The target is a bAvd-like domain-containing protein from Oceanospirillales: MGGSQFILRQKLEDFSFYFFPIIDRFPTREKWALCSQIKNCVYRLMRRCIQVEKSRDKRRFAFEMDVDMELLRYLIRLAHKSRYLNSKRLQTVSQKVGELGRILGGMLRSFGVQP

The starting binder is an antibody Fv: VH: QVQLPESGPRLVKPSETLSLTCSVSGESISALFTFWTWIRQHPGKGLEWIGNINSNGETYYSPSLKTRLTISIDTSKNQFYLRLNSATAADTAVYYCARYRSGVSEVLLGNAGMDVWGQGTTVTVSS VL: DIVMTQSPLSLPVTPGEPASISCRSSQSLVESNGKSDLDWYLQKPGQSPQLLIYLVSNRASGVPDRFSGSGSGTYFTLKISRVEAEDVGVYYCMQMVQDPMTFGQGTKVEIK

Predicted starting complex, target first:
Amino acid sequence: MGGSQFILRQKLEDFSFYFFPIIDRFPTREKWALCSQIKNCVYRLMRRCIQVEKSRDKRRFAFEMDVDMELLRYLIRLAHKSRYLNSKRLQTVSQKVGELGRILGGMLRSFGVQP
Amino acid sequence: QVQLPESGPRLVKPSETLSLTCSVSGESISALFTFWTWIRQHPGKGLEWIGNINSNGETYYSPSLKTRLTISIDTSKNQFYLRLNSATAADTAVYYCARYRSGVSEVLLGNAGMDVWGQGTTVTVSS
Amino acid sequence: DIVMTQSPLSLPVTPGEPASISCRSSQSLVESNGKSDLDWYLQKPGQSPQLLIYLVSNRASGVPDRFSGSGSGTYFTLKISRVEAEDVGVYYCMQMVQDPMTFGQGTKVEIK
């Protein structure tokens, strides 16, 4: 079963190749703070994709990914509020995160997590 | 109220390791958008940055000290540490630890920078 | 490394009068957000340094409004509108725009 968790892992990798060069340009005082938090959040999401693939407890790891996705959105809003991202860049990043969220939503539904 | 007492031996022999502890009280060492800093001040001189660590254990060291320097963190004890190998008389200084709040903290909390410092501990490297 | 140069290095003052300290960086301190990034610290005699001004112009908590910071790019100023006896000590500017973090050499303010 390599469905939506495999697709999500690939999209997370693509997101990191897009976004990490951008955050590497943030003010240096964020390198070990906001930037570290964003990178670790994305890496944790990638690790959870692997855990969903390999674990019987797929729903728990998928739910933890949902929590980390909300944290990622929060960190991106903070970056914009701090003026590290302009509105055009925020729009592009938000579109990419939105795609990740839609794939995750599909994965949650496939594991029986319903409204 | 956040406090950062430094502790460790005040006299170190040349070639031995200088080891210090910063104990963080009044807040978690894992606080977001924060990293932890060692600074020193040689007798009669200004401030010199030594290195930083965050709660994930990521470090950055002064290039002049990098080959002898290890900074580590123990989040369960709410402490971070300085080890400087192969001490010489040139390492004689007052050593400070400090909390560094990132620029995001300005937006969230209305402050940033090294807003809390330890009291300082004098370390003498002498035979 | 970015070199931070303060002027003057020694500043005798008369209480009640203004004082001004400058800090010049060897490279621009403008970050990606278009703002300059420089802090000021005060070390009173026998004490640890304390944060005075962060991000060029923001007073830290508990810092009286007689202290103000300004500047951009490579040139920055700390002003004390009316010096008080408790303001004596060594003032340091500091940058963290480029690794390694660096301080100015310090300005010693003392009552003449």
């Amino acid at each position: 079963m390599g469905g939506s968790q495999f697709i999500l892992r690939q999209k997370l990798e693509d997101f990191s190749f897009y976004f990490f060069p951008i955050i590497d340009r943030f003010p240096t005082r964020e390198k070990w703070a906001l930037c570290s938090q964003i990178k670790n959040c994305v890496y944790r999401l990638m690790r959870r994709c692997i855990q969903v693939e390999k674990s019987r407890d797929k729903r728990r790891f998928a739910f933890e990914m949902d929590v980390d996705m909300e944290l990622l959105r929060y960190l991106i809003r903070l970056a914009h509020k701090s003026r590290y991202l302009n509105s055009k860049r925020l729009q592009t990043v938000s579109q990419k995160v939105g795609e990740l969220g839609r794939i995750l939503g599909g994965m949650l539904r496939s594991f029986g997590v319903q409204p | 109220q956040v406090q950062l007492p430094e502790s460790g031996p005040r006299l170190v022999k040349p070639s031995e390791t200088l080891s210090l502890t910063c104990s963080v009280s009044g807040e978690s060492i894992s606080a977001l958008f924060t990293f932890w800093t060692w600074i020193r001040q040689h007798p009669g001189k200004g401030l010199e940055w030594i290195g930083n660590i965050n709660s994930n254990g990521e470090t950055y060291y002064s290039p002049s000290l990098k080959t002898r320097l290890t900074i580590s963190i123990d989040t369960s004890k709410n402490q971070f540490y300085l080890r400087l190998n192969s001490a010489t008389a040139a390492d004689t200084a007052v050593y400070y630890c400090a909390r560094y709040r990132s620029g995001v903290s300005e937006v969230l909390l209305g402050n940033a920078g090294m807003d809390v410092w330890g009291q300082g501990t004098t370390v003498t490297v002498s035979s | 490394d970015i070199v931070m140069t303060q002027s003057p290095l020694s500043l005798p003052v008369t209480p009640g009068e203004p004082a001004s300290i400058s800090c010049r960086s060897s490279q621009s301190l403008v970050e990606s957000n278009g703002k300059s990034d420089l802090d000021w610290y005060l070390q009173k005699p026998g004490q640890s340094p304390q944060l005075l001004i962060y991000l060029v112009s923001n007073r830290a908590s508990g810092v009286p409004d007689r202290f103000s910071g300004s500047g951009s790019g490579t040139y920055f100023t700390l002003k004390i509108s009316r010096v008080e006896a408790e303001d004596v000590g060594v003032y340091y500017c500091m940058q963290m725009v480029q690794d390694p973090m660096t301080f100015g050499q310090g300005t010693k303010v003392e009552i003449k």

Binder residues are marked HC (heavy chain) or LC (light chain) and numbered sequentially along each chain; unmarked residues belong to the target. All structures and outcomes here are computational predictions, not measurements.

The site is mostly helical. Target R29 forms salt bridges with LC D37 and LC D39, while E30 hydrogen-bonds to the binder's CDR-H3 loop. HC F33, HC V104 and HC L108 cover a hydrophobic patch of L34, L75 and L78, and CDR-H2 meets W32 and S36. Each mutant is built on and compared with the reference, the best design so far.

In the HC Y60D + LC N33S mutant, the predicted interaction with the target strengthens. The CDR-H2 aspartate rests against W32, as the tyrosine did. In CDR-L1, serine keeps the Y84 contact and adds R83, while LC K35 no longer lies near R83, possibly easing charge repulsion. Both mutations enter the reference.

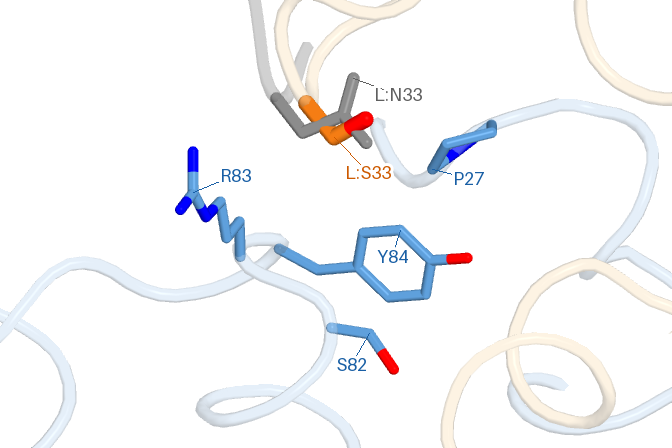
LC N33S beside target R83 and Y84, with the old side chain gray, the new one orange and target residues blue. Throughout, dashed lines are the polar contacts of just the one model drawn; the text goes by what most predictions agree on, which may be fewer bonds.

HC F35A + HC E58Q + HC G103L is predicted to perform worse than the reference. Alanine and glutamine retain their predecessors' contacts, and glutamine adds a hydrogen bond to the K31 backbone. Leucine keeps the backbone bond to E30 and reaches P27 and R29. However, HC N54 loses its bond to S36 and HC L32 leaves Q37, which may outweigh the gains.

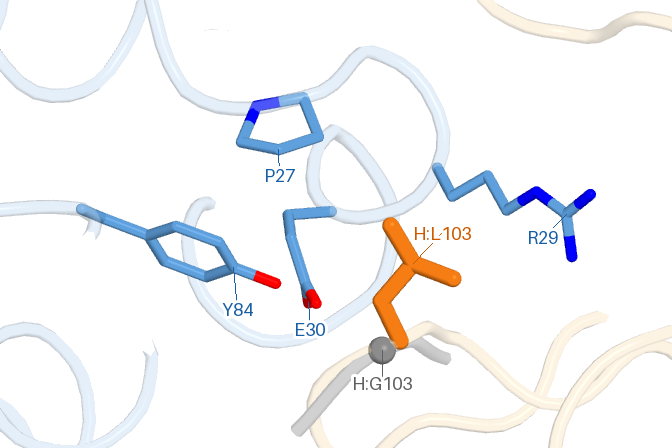
HC G103L with target P27, R29, E30 and Y84.

HC N56K + HC D60I gives a worse predicted binder. Lysine trades a hydrogen bond to S36 for contact with N40, and isoleucine touches K31 as well as W32. HC N54 also loses its S36 bond, so CDR-H2 may be giving up too much polar contact.

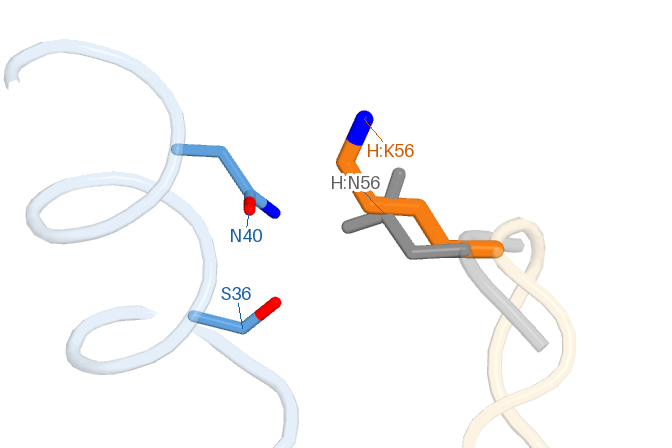
HC N56K with target S36 and N40.

With HC L32M + HC S102G + LC D37I, the modelled interaction weakens. Methionine still meets Q37, but glycine lacks the hydroxyl that bonds to E30, and isoleucine lies against R29 without pairing with its charge. Either polar loss could be responsible.

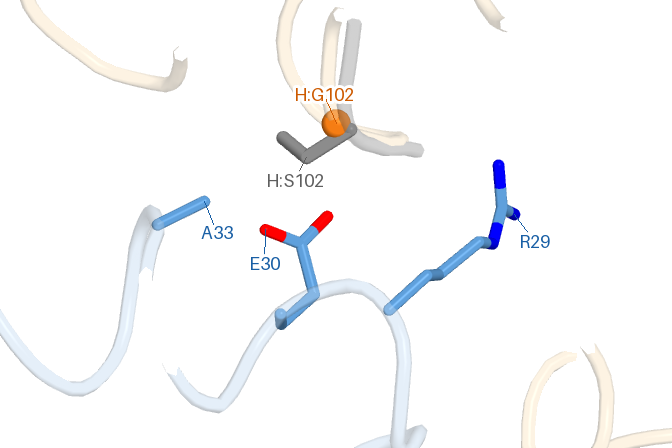
HC S102G with target R29, E30 and A33.

LC S33N + LC D99R is expected to perform on par with the reference, which stays unchanged. The restored asparagine contacts R83 and Y84, like the serine. Arginine in CDR-L3 gives up the salt bridge to K31 and finds no stable partner, suggesting that this bridge is dispensable.

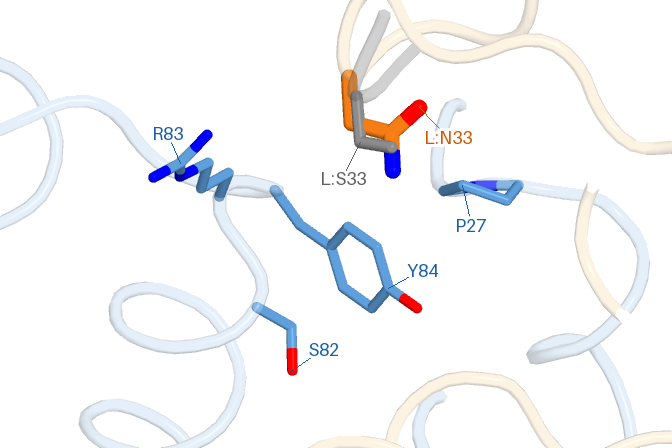
LC S33N with target P27, S82, R83 and Y84.

HC R101N + HC G113N + LC S33A leaves predicted binding about the same and is not kept. Both CDR-H3 positions only graze R29 to begin with, while the CDR-L1 alanine loses Y84 and just brushes R83. The LC D39 salt bridge also disappears without evident cost, though LC D37 still pairs with R29.

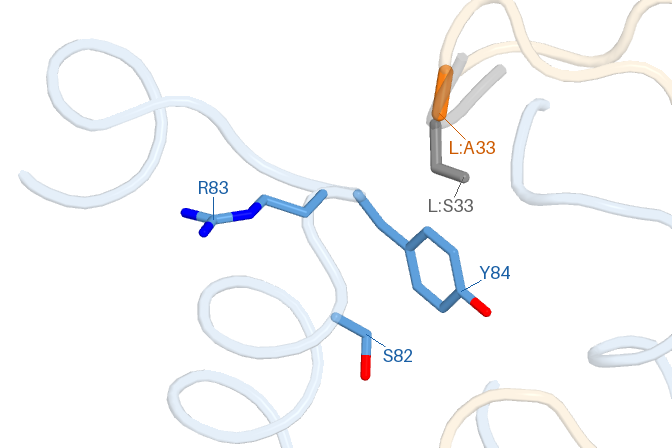
LC S33A with target S82, R83 and Y84.

In the HC E58R + LC L55I mutant, the computed interaction is weaker. Arginine bonds to N40 instead of lying against W32 and bonding to S36. In CDR-L2, isoleucine, branched closer to the backbone than leucine, largely loses touch with R29. Either change may loosen the fit.

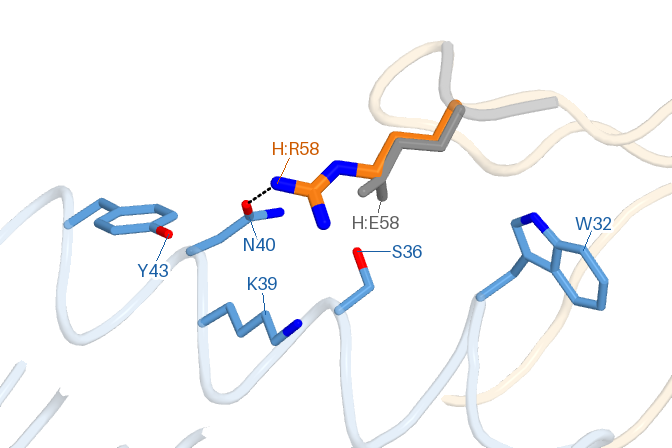
HC E58R with target W32, S36 and N40.

HC T34I + LC D37L is predicted to perform far worse than the reference. The CDR-H1 threonine only skims W32 and A33, and isoleucine makes no lasting contact. Leucine resembles aspartate in shape and stays against R29, but cannot form the salt bridge. The missing charge is a plausible cause, although HC F33 also slips off L75.

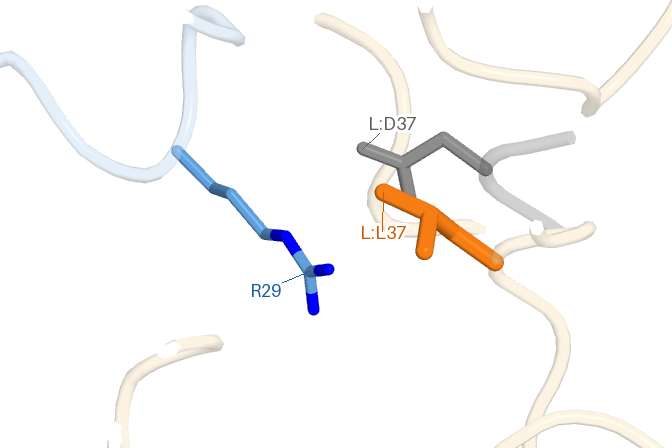
LC D37L with target R29.

LC D37Y + LC D39V + LC L55W yields a far worse binder in the model. Tyrosine still touches R29, while valine and tryptophan make no consistent target contact. R29 is left without its acidic partners, and enclosing an unpaired charge is likely to be costly.

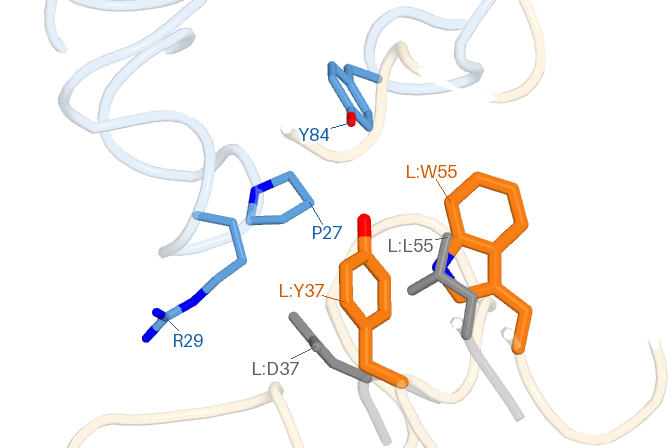
LC D37Y and LC L55W with target P27, R29 and Y84.

With HC F35L + HC S102K + LC L55W, the predicted interaction weakens greatly. In the reference, these positions contact W32, E30 and R29, respectively. The mutant cannot be placed reliably on the target, so its contacts offer no explanation.

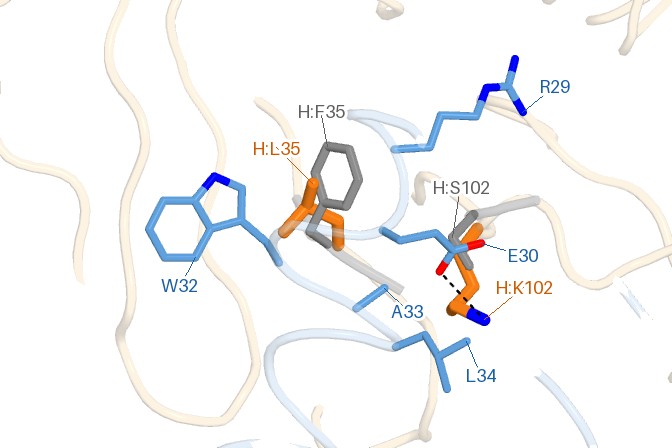
HC S102K and HC F35L with target R29, E30 and W32.

HC N54K + HC E58L + HC V104G is computed to perform far worse than the reference. The original asparagine and glutamate both engage W32 and S36, and the valine nestles against E30, L34 and L78. Disturbing both regions may be too much, but with no trustworthy pose this remains a guess.

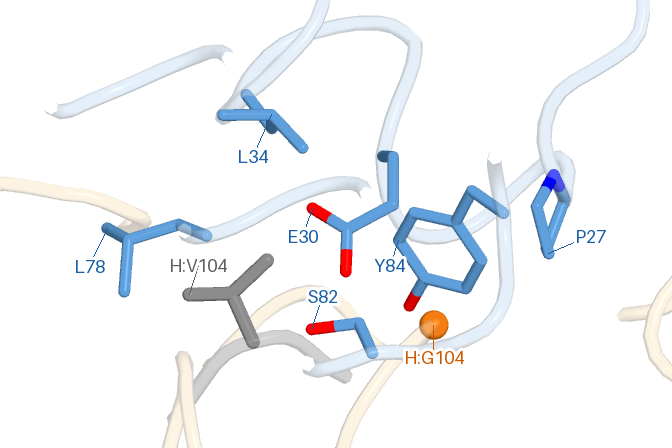
HC V104G, laid onto the reference pose, with target E30, L34 and L78.

HC L32M + HC N56F makes a better predicted binder. Methionine keeps the CDR-H1 contact with Q37. Phenylalanine gives up the S36 hydrogen bond but spreads across S36, Q37 and N40. Unlike in the earlier mutant with lysine here, HC N54 keeps its own S36 bond, so the ring may add packing along the helix without unsettling its neighbours. Both mutations join the reference.

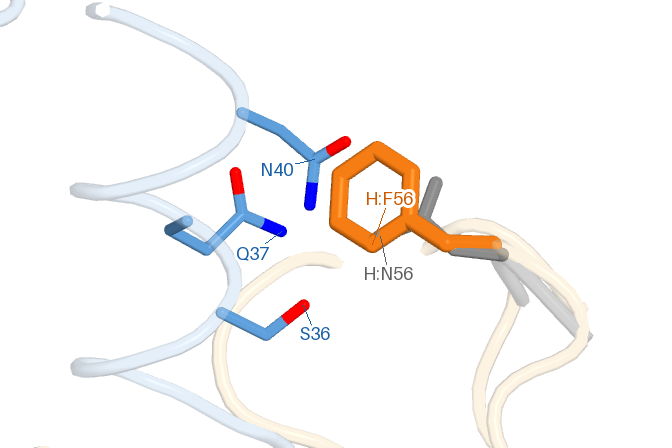
HC N56F with target S36, Q37 and N40.

In the HC F56S + HC S102Q + LC V97T mutant, the modelled interaction is much weaker. Serine replaces the ring's broad contact with a hydrogen bond to N40. Glutamine leans on E30 and A33 but loses the E30 hydrogen bond. Threonine preserves the backbone bond to T28, making the HC mutations the likelier causes.

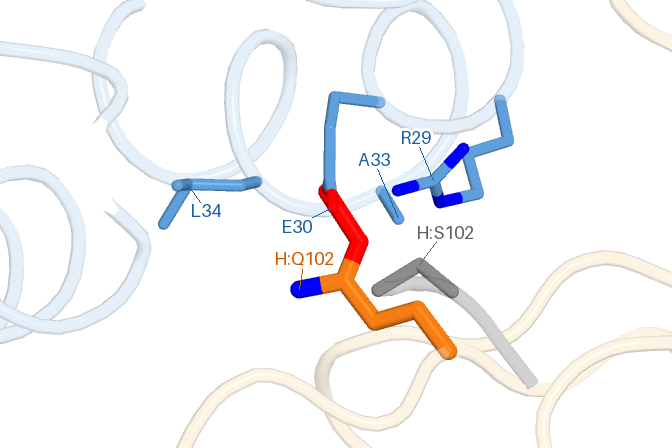
HC S102Q with target R29, E30, A33 and L34.

HC Y100F + HC R101L + LC S32K is predicted to outperform the reference. Phenylalanine stays against R29 without tyrosine's hydrogen bond, and leucine loses a marginal R29 contact. Lysine exchanges a bond to the R25 backbone for packing against P27, close to R25's positive charge. Elsewhere, HC V104 gains Y84 and HC F35 leaves W32. These mixed changes do not clearly explain the gain. All three mutations carry forward.

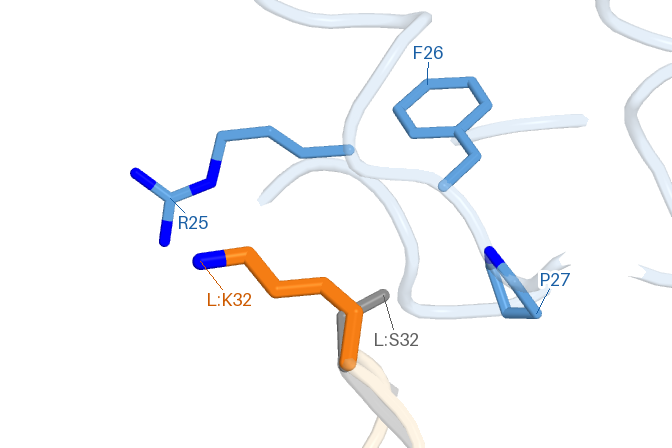
LC S32K with target R25, F26 and P27.

HC S102V + HC G103A produces a far worse predicted binder. Alanine retains the backbone bond to E30. Valine contacts R29, E30 and A33 but cannot replace serine's hydrogen bond, and HC V104 loses Y84. The missing hydroxyl, the added bulk or both may be responsible.

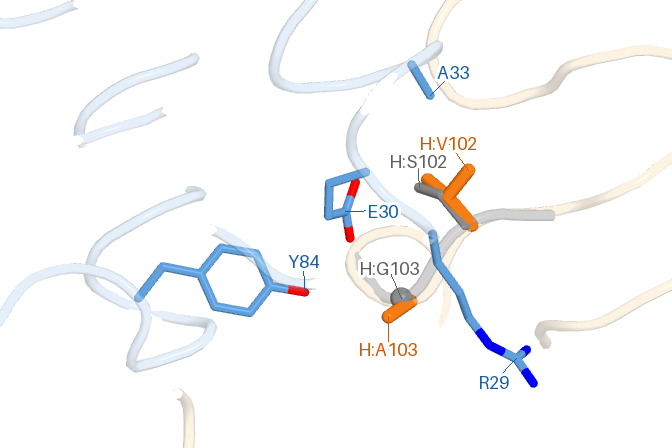
HC S102V and HC G103A with target R29, E30, A33 and Y84.

The best design, predicted to bind far better than the start, carries HC L32M + HC N56F + HC Y60D + HC Y100F + HC R101L + LC S32K + LC N33S: VH: QVQLPESGPRLVKPSETLSLTCSVSGESISAMFTFWTWIRQHPGKGLEWIGNINSFGETDYSPSLKTRLTISIDTSKNQFYLRLNSATAADTAVYYCARFLSGVSEVLLGNAGMDVWGQGTTVTVSS VL: DIVMTQSPLSLPVTPGEPASISCRSSQSLVEKSGKSDLDWYLQKPGQSPQLLIYLVSNRASGVPDRFSGSGSGTYFTLKISRVEAEDVGVYYCMQMVQDPMTFGQGTKVEIK

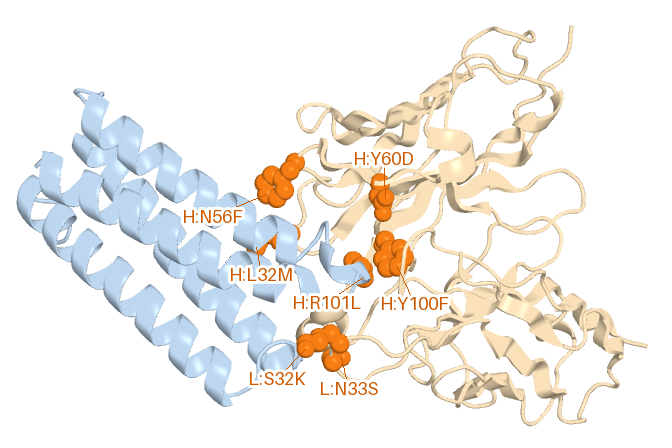
The final complex, with the target pale blue, the binder pale orange and side chains that differ from the start as orange spheres.

For this target, the predictions favor an acidic pocket around R29, formed by LC D37 and LC D39 and lined by LC L55 and an aromatic ring at HC 100. At E30 they favor the small HC S102 and HC G103, which offer hydroxyl and backbone hydrogen bonds. Hydrophobic HC F33, HC V104 and HC L108 cover the leucine patch. Polar HC N54 and HC E58 hold W32 and S36, with phenylalanine at HC 56 lying along the adjoining helix.

The predictions argue against hydrophobic replacements for LC D37, and against changing HC S102, HC G103, HC E58 or LC L55. Every mutant that does so fares worse, although each carries other mutations, so no single effect is isolated. The salt bridge to K31 looks more negotiable. Extra packing appears most useful when the LC D37 salt bridge and the hydrogen bonds from HC S102 and HC N54 stay intact.